Scientist: A tryptophan sits among the hydrophobic and acidic side chains of this site, on the EH domain of UBA domain-containing protein 8 from Schizosaccharomyces pombe.

The target sequence is: DRSNFYQLFSKIDNENKGYIVGGEAVPFFMASHLDSEELARIWDTVDTQDRGYIDKDEFAVAMEIIKLRLSGKSLASILAYDDNPTEPTMQQNLVSDDT

The starting minibinder, 94 residues long, is: SNNMTPEENEKEKKEILKKLDELLKELEELMEKAKKEPKVQGKDLLWQQEIKNEMLELRKKLLRTGEVTPRVIRRHERIVRRYEEISEKVRKKL

Computed backbone of the complex, before any changes:
């Protein structure tokens, strides 16, 4: 499966820049039909340098996380070590008591 | 809400729907520009999509029920605030 993700990356990065930006990657993340909030957390996890673009290895990890999520595993169990507070800007603006 | 007359409820419903339609149009235009800008991070685009989904869900619920409750008002206010915050962040990167 890693090889399949590298091939997909190469098709997205058709100019062989060695990286893809959010506008190029996000449509593939959204095709999973996972919630946008989960996908944002996945992006944040793999974009470790916070540069706004990801290389083929980061893309492959993101796609592996998405695949595991689709198989029924929780995002928390897949990420394992995120015991820190949620991202303050995004989470402080969400009111969870809304129904 | 609990103390609104039907006329007051209808007026508030129309105001909320009008504001949501305005924001949805602005958000869609901003999202189209943001997709083309390399400085806009994938997480920013995904948060824009989440706010869009929340606007659409509130709009759908309000059209279906017609009732402007205190919970609907709080939800609307939160959505507007979140829209303004993510939109400011994205515009700074354009």
């Amino acid at each position: 499966d890693r090889s399949n993700f590298y091939q997909l990356f190469s098709k997205i990065d058709n100019e062989n820049k060695g990286y893809i930006v959010g506008g190029e990657a996000v449509p593939f993340f959204m095709a999973s039909h996972l919630d946008s909030e989960e996908l944002a957390r996945i992006w944040d996890t793999v974009d470790t340098q916070d540069r706004g673009y990801i290389d083929k290895d980061e893309f492959a990890v993101a796609m592996e996380i998405i695949k595991l999520r689709l198989s029924g595993k929780s995002l928390a169990s897949i990420l394992a070590y995120d015991d820190n507070p949620t991202e303050p800007t995004m989470q402080q603006n969400l009111v969870s008591d809304d129904t | 809400s609990n103390n609104m007359t039907p006329e007051e409820n209808e007026k508030e419903k129309k105001e909320i729907l009008k504001k949501l339609d305005e924001l949805l149009k602005e958000l869609e235009e901003l999202m189209e520009k943001a997709k083309k800008e390399p400085k806009v991070q994938g997480k920013d685009l995904l948060w824009q999509q989440e706010i869009k989904n929340e606007m659409l869900e509130l709009r759908k619920k309000l059209l279906r029920t017609g009732e402007v409750t205190p919970r609907v008002i709080r939800r609307h206010e939160r959505i507007v605030r979140r829209y303004e915050e993510i939109s400011e962040k994205v515009r700074k990167k354009l």

How should I read the effects of editing the binder?

Colleague: The structures are computed rather than measured, so every effect on binding is a prediction too. Each mutant is made from the incumbent, the best design so far, and compared with it.

Scientist: What do Q41S and R82A do?

Colleague: They are predicted to stabilize the complex greatly, and this mutant becomes the incumbent. In a binder loop, Gln41 hydrogen-bonds to target Asp50; serine bonds to target Trp43 instead and stays against Gly52. In the third helix, alanine gives up the contact of Arg82 with target Leu94. A short polar side chain may fit better beside the tryptophan, but neither edit can take the credit alone.

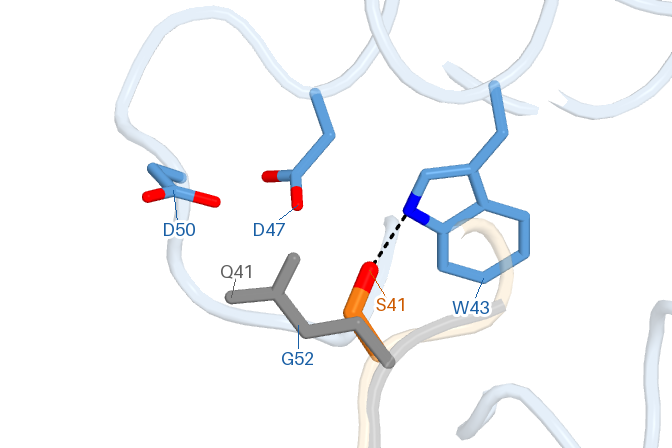
Q41S beside target Trp43, Asp50 and Gly52, with the old side chain gray, the new one orange and target residues blue. Only one of the repeated predictions is pictured each time, with dashes for its possible hydrogen bonds; some don't hold up in repeat predictions, and the text doesn't count them.

Scientist: What about L45T with W47E, in the second helix?

Colleague: That pair is predicted to destabilize the complex severely, so the incumbent stays. Threonine still meets target Gly22 and Val26, but glutamate loses the tryptophan's contacts with target Glu37 and Ala40. The binder shifts, and its Ser41 and Lys43 let go of target Trp43. Poorer hydrophobic packing at 45 may contribute, though this mutant cannot separate the edits.

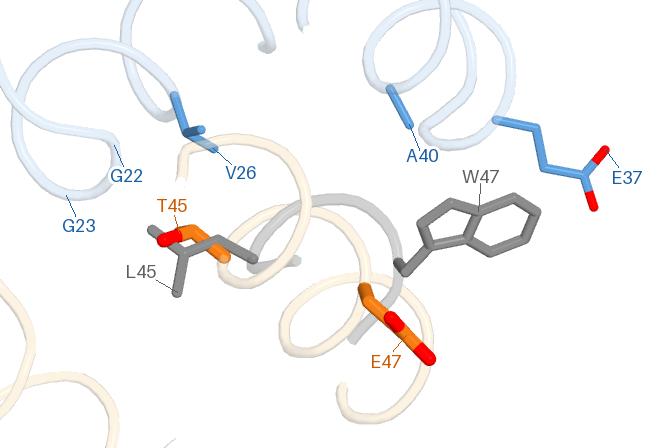
L45T and W47E near target Gly22, Val26, Glu37 and Ala40.

Scientist: And K35T with P38G?

Colleague: Predicted stability is about the same, and neither is kept. In the binder's first helix, threonine only grazes target Gly23, as lysine does. In the loop, Pro38 rests on target Val21, whereas glycine just brushes Val21 and Gly52. New contacts elsewhere bring no net gain.

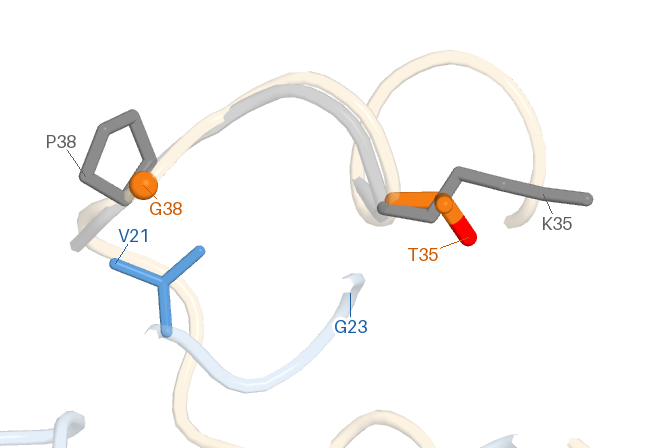
P38G and K35T by target Val21 and Gly23, with the old binder overlaid on the new pose.

Scientist: How does K35I fare?

Colleague: It is predicted to stabilize the complex and joins the incumbent. Isoleucine settles against target Gly23, which lysine hardly reaches. Glycine leaves the helix backbone exposed, and a branched hydrophobic side chain plausibly covers that surface better than flexible lysine or smaller threonine.

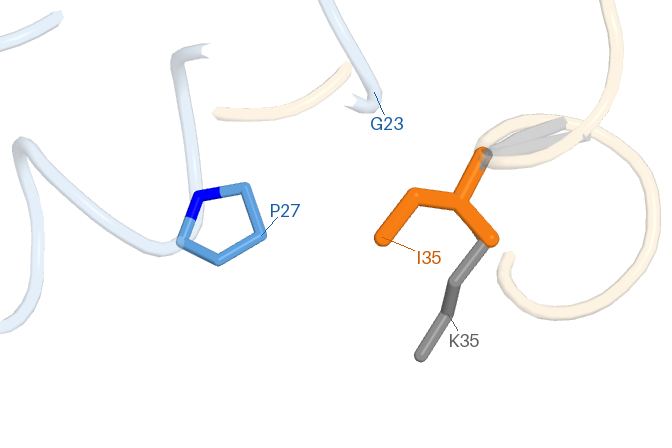
K35I by target Gly23 and Pro27, with the old binder overlaid on the new pose.

Scientist: Suppose I35L comes with L46V.

Colleague: The prediction is a strongly destabilized complex, and both are dropped. In the incumbent, Ile35 covers target Gly23, while Leu46 in the second helix nestles among target Val26, Met30, Leu39 and Ala40. The mutant cannot be placed reliably, so its contacts are unknown. Valine may be too short for that hydrophobic patch, but the altered shape at 35 could also matter.

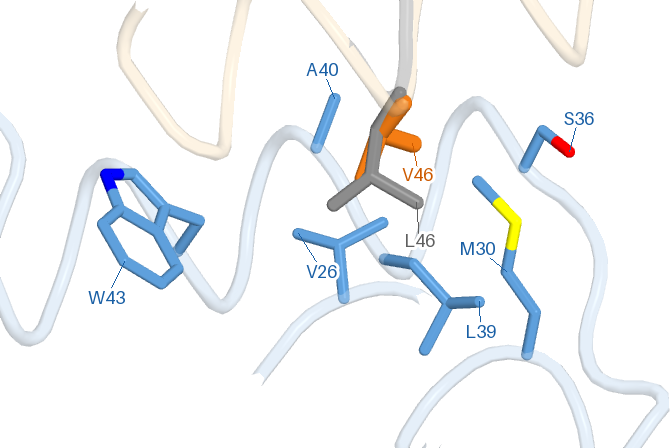
L46V among target Val26, Met30, Leu39, Ala40 and Trp43.

Scientist: What happens with E50A and I51V?

Colleague: Together they are expected to stabilize the complex, and both carry forward. Binder Glu50, in the second helix, holds a negative charge against target Glu37. Alanine keeps that contact without the charge and also meets target Ser36. Position 51 has no lasting contact either way, and binder Trp47 leaves target Ala40. Relief of repulsion is the likely reason, although E50A is not isolated.

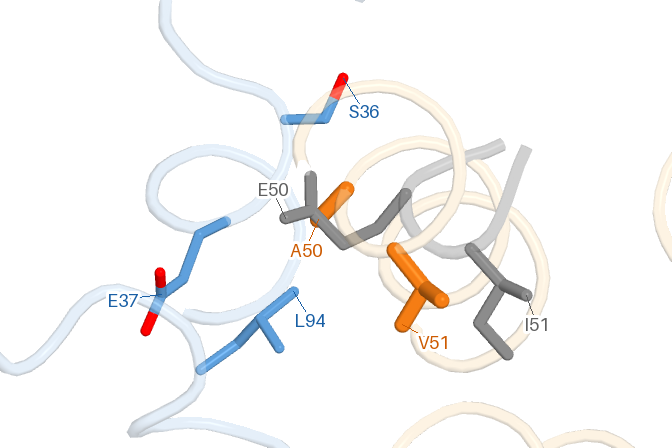
E50A and I51V with target Ser36, Glu37 and Leu94.

Scientist: How about W47K with H76F?

Colleague: The modeled complex is about as stable as before, so the incumbent stands. Binder Trp47 lies against target Glu37, while lysine only skims target Ala40 in a shifted pose. It forms no salt bridge, despite the acid nearby. Neither residue at 76, in the third helix, steadily touches the target.

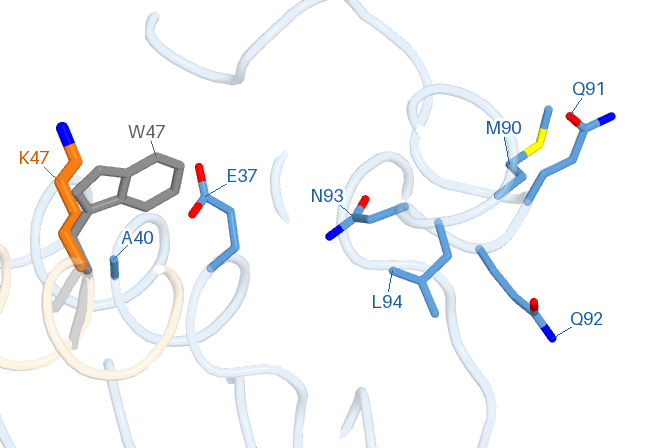
W47K near target Glu37, Ala40 and Met90 through Leu94.

Scientist: What does P38W do?

Colleague: It is predicted to destabilize the complex and is set aside. Tryptophan presses on target Val21, which proline only brushes in this incumbent. But the binder moves: its Ser41 loses target Gly52, its Leu46 loses target Met30, and its Ala50 loses target Glu37. The bulky ring seems to gain a local contact at the expense of the wider fit.

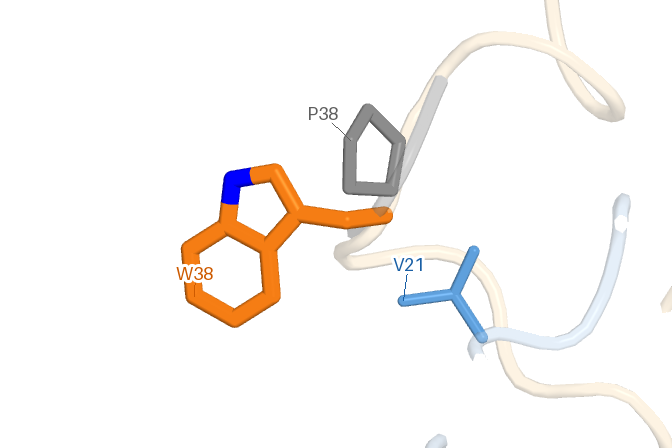
P38W beside target Val21.

Scientist: And S41N together with L46M?

Colleague: These are computed to destabilize the complex, so Ser41 and Leu46 remain in the binder. Asparagine keeps serine's contacts and adds a hydrogen bond to target Asp50. Methionine reaches all of leucine's partners plus target Phe29 and Trp43. The pose shifts, however, and binder Ala50 leaves target Glu37. The added contacts don't explain the loss; perhaps the longer side chains seat the binder less well.

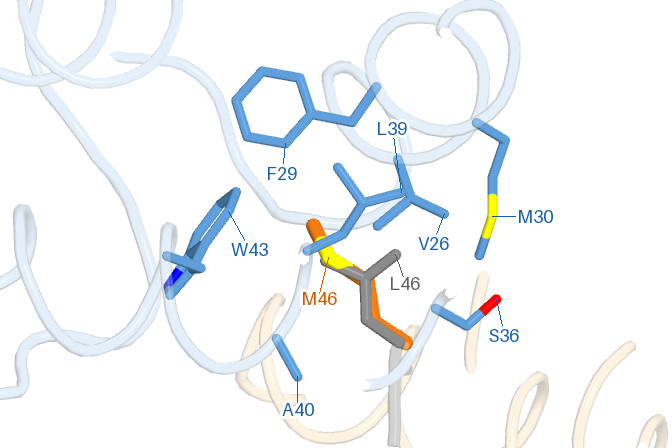
L46M among target Val26, Phe29, Met30, Leu39, Ala40 and Trp43.

Scientist: What of E85Q, in the third helix?

Colleague: Predicted stability hardly moves, and the edit is not kept. Glutamate has no regular partner, whereas glutamine hydrogen-bonds to target Gln92. Such a peripheral bond may do little more than replace one to water.

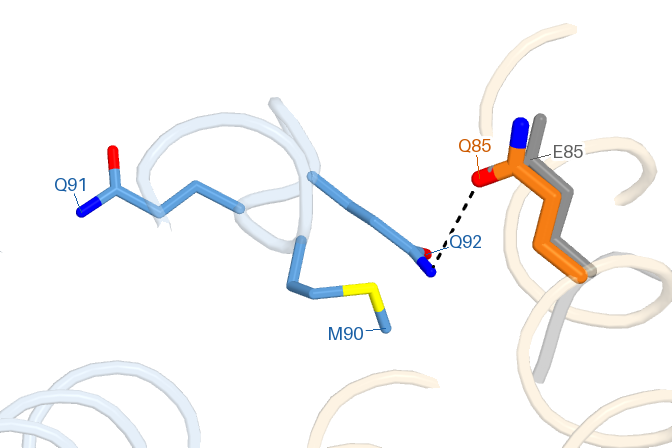
E85Q near target Met90, Gln91 and Gln92.

Scientist: What if W47E is paired with R78T?

Colleague: They are predicted neither to stabilize nor to destabilize the complex appreciably, and the incumbent holds. Position 47 trades its contact with target Glu37 for a glancing one with Ala40. In the third helix, threonine loses both the packing of Arg78 against target Leu94 and its salt bridge to Asp98. New contacts in the shifted pose may compensate. Since W47E is tolerated here, L45T looks the likelier cause of the earlier loss.

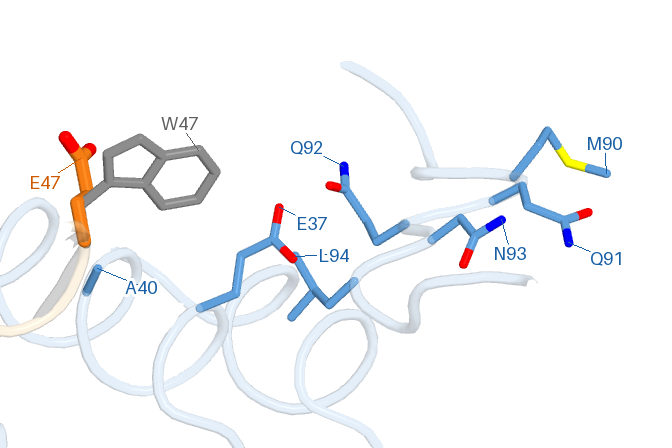
W47E near target Glu37, Ala40 and Met90 through Leu94.

Scientist: How do L45S and W47T come out?

Colleague: They are predicted to destabilize the complex sharply, and neither survives. Binder Leu45 rests on target Gly22 and Val26, which serine scarcely reaches. Threonine at 47 loses target Glu37 and just grazes Ala40. Binder Ser41 and Lys43 again release target Trp43. Both mutants with a small polar residue at 45 share that pattern, suggesting that leucine helps seat this whole region.

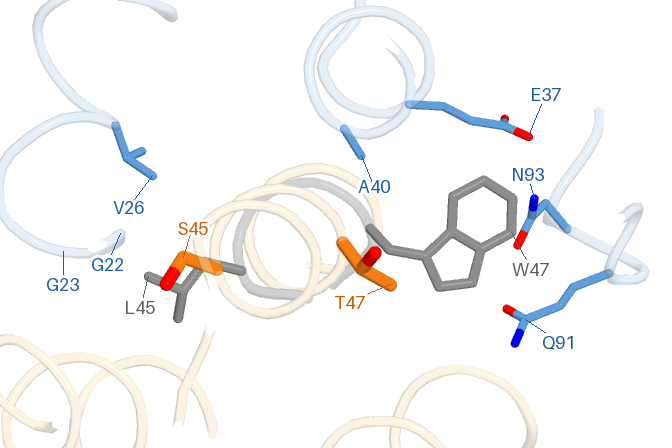
W47T and L45S with target Gly22, Val26, Glu37 and Ala40.

Scientist: And D44E with E54H, both in the second helix?

Colleague: Expected stability is essentially unchanged, so both are left behind. Binder position 44 makes no persistent contact with either acid in place. At 54, histidine lies against target Leu94 where glutamate lies against Val95, apparently an even exchange.

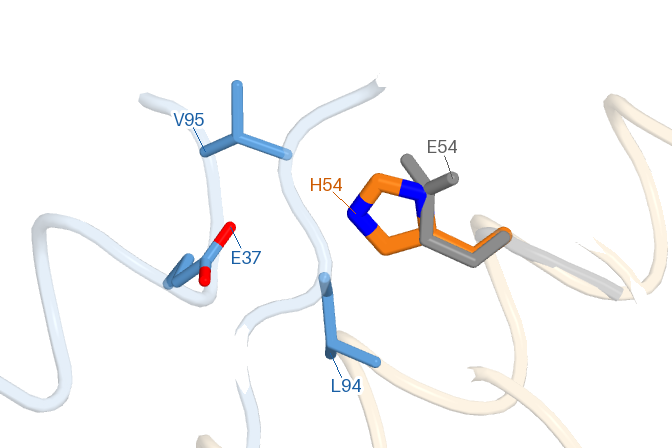
E54H, from the double mutant, near target Glu37, Leu94 and Val95.

Scientist: What does W47L do alone?

Colleague: It is neutral for predicted stability, and the incumbent stays. The pose shifts, with leucine touching target Ala40 in place of the tryptophan's contact with Glu37. The large aromatic ring therefore seems dispensable.

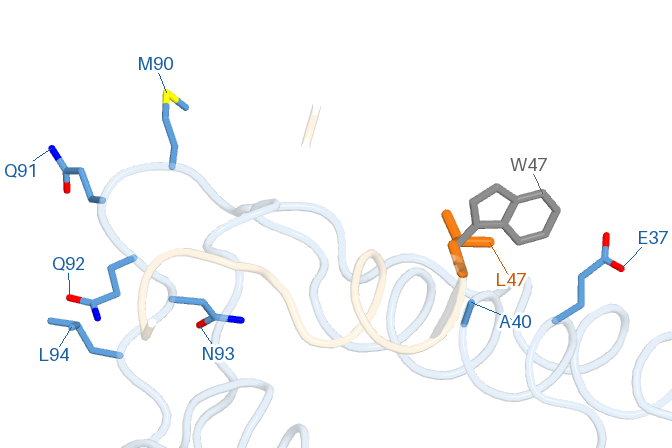
W47L near target Glu37, Ala40 and Met90 through Leu94.

Scientist: And R81V?

Colleague: The complex is predicted to be about equally stable, and the edit is passed over. Neither side chain at this third-helix position holds on to the target. Binder Arg71 gains a salt bridge to target Asp98, with no evident benefit.

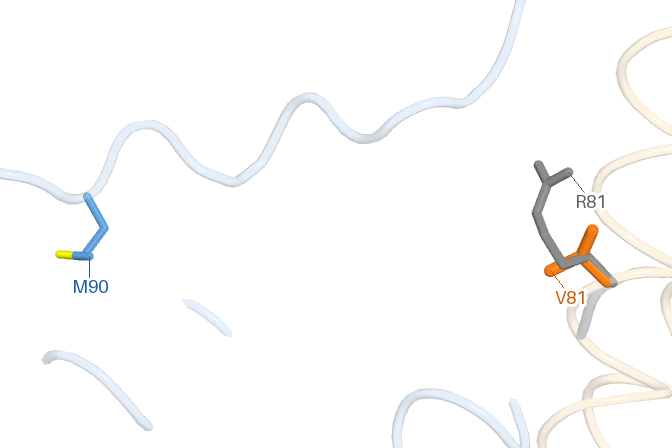
R81V near target Met90.

Scientist: What about R78K?

Colleague: No real change in stability is predicted, so arginine stays. Lysine forms a salt bridge with target Asp97, replacing arginine's bridge to Asp98 and its contact with Leu94. This acidic loop appears to offer interchangeable partners.

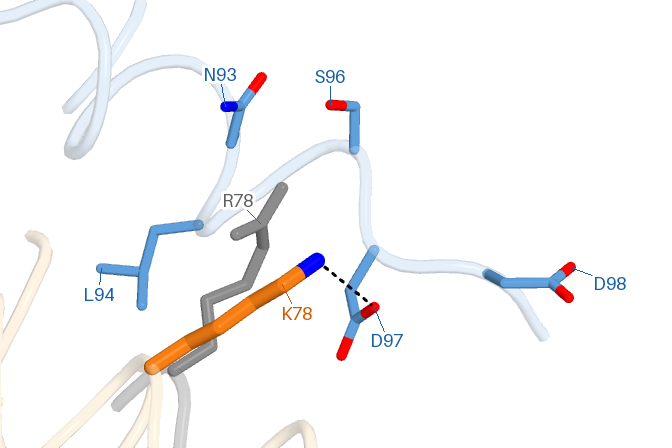
R78K beside target Leu94, Asp97 and Asp98.

Scientist: How does Q48M with A50D fare?

Colleague: This mutant is predicted to destabilize the complex greatly and is rejected. Position 48, in the second helix, has no steady partner before or after. Aspartate meets target Ser36 and Glu37 as alanine does, but restores a negative charge beside Glu37. The binder shifts, and its Trp47 loses that glutamate too. Repulsion would fit the results for both acids at 50, though Q48M may contribute.

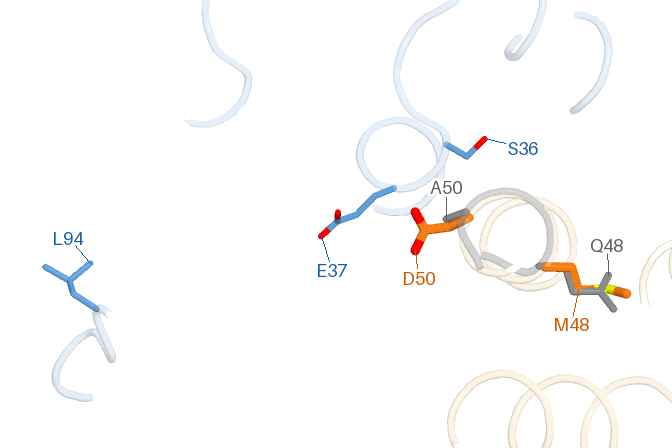
A50D and Q48M with target Ser36, Glu37 and Leu94.

Scientist: And E54H by itself?

Colleague: Computed stability stays level, and the incumbent is unchanged. Histidine again exchanges target Val95 for Leu94, and here also hydrogen-bonds to target Glu37, while binder Ser41 loses target Gly52. As in the paired mutant, histidine offers no apparent advantage.

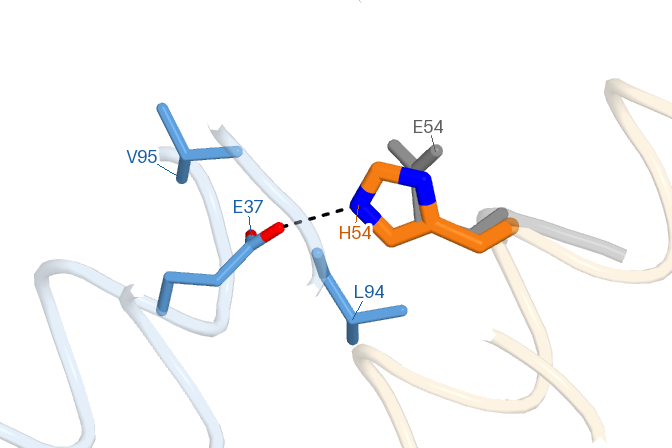
E54H near target Glu37, Leu94 and Val95.

Scientist: Which design comes out best overall?

Colleague: The one carrying K35I, Q41S, E50A, I51V and R82A. Together these are predicted to stabilize the complex greatly relative to the start, and the interface is modeled with confidence.

Its sequence is: SNNMTPEENEKEKKEILKKLDELLKELEELMEKAIKEPKVSGKDLLWQQAVKNEMLELRKKLLRTGEVTPRVIRRHERIVRAYEEISEKVRKKL

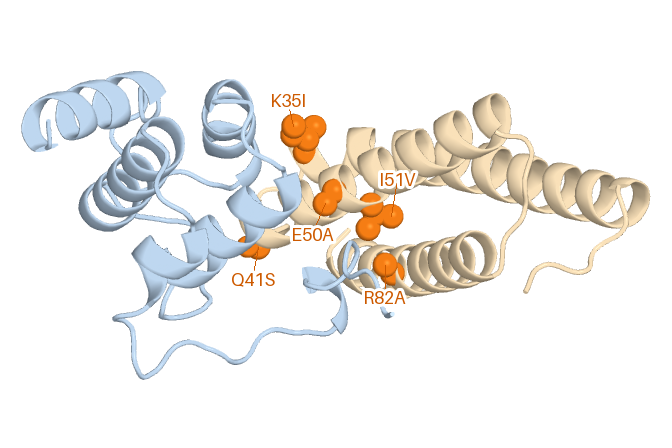
The whole final complex, with the target pale blue, the binder pale orange and side chains that differ from the start as orange spheres.

Scientist: So what does this target want from a binder?

Colleague: The predictions favor a hydrophobic center on the binder's second helix, with Leu45 against target Gly22 and Val26, and Leu46 among target Val26, Met30, Leu39 and Ala40. Around it, they favor isoleucine at 35 over target Gly23, a small serine at 41 bonded to target Trp43, and an uncharged alanine at 50 beside target Glu37. Of those choices, only Ile35 is supported by a single edit. Binder Lys43 also bridges to target Asp44, and binder Gln49 meets target Met30 and Ser36, though no mutant tests either.

Binder positions 47, 54, 78, 81 and 85 tolerate change, and extra contacts with the target's C-terminal stretch bring little. The predictions favor avoiding small polar residues at 45, valine or methionine at 46 and an acid at 50, all inferred from paired edits, as well as tryptophan at 38. Keeping the center seated appears to matter more than adding contacts.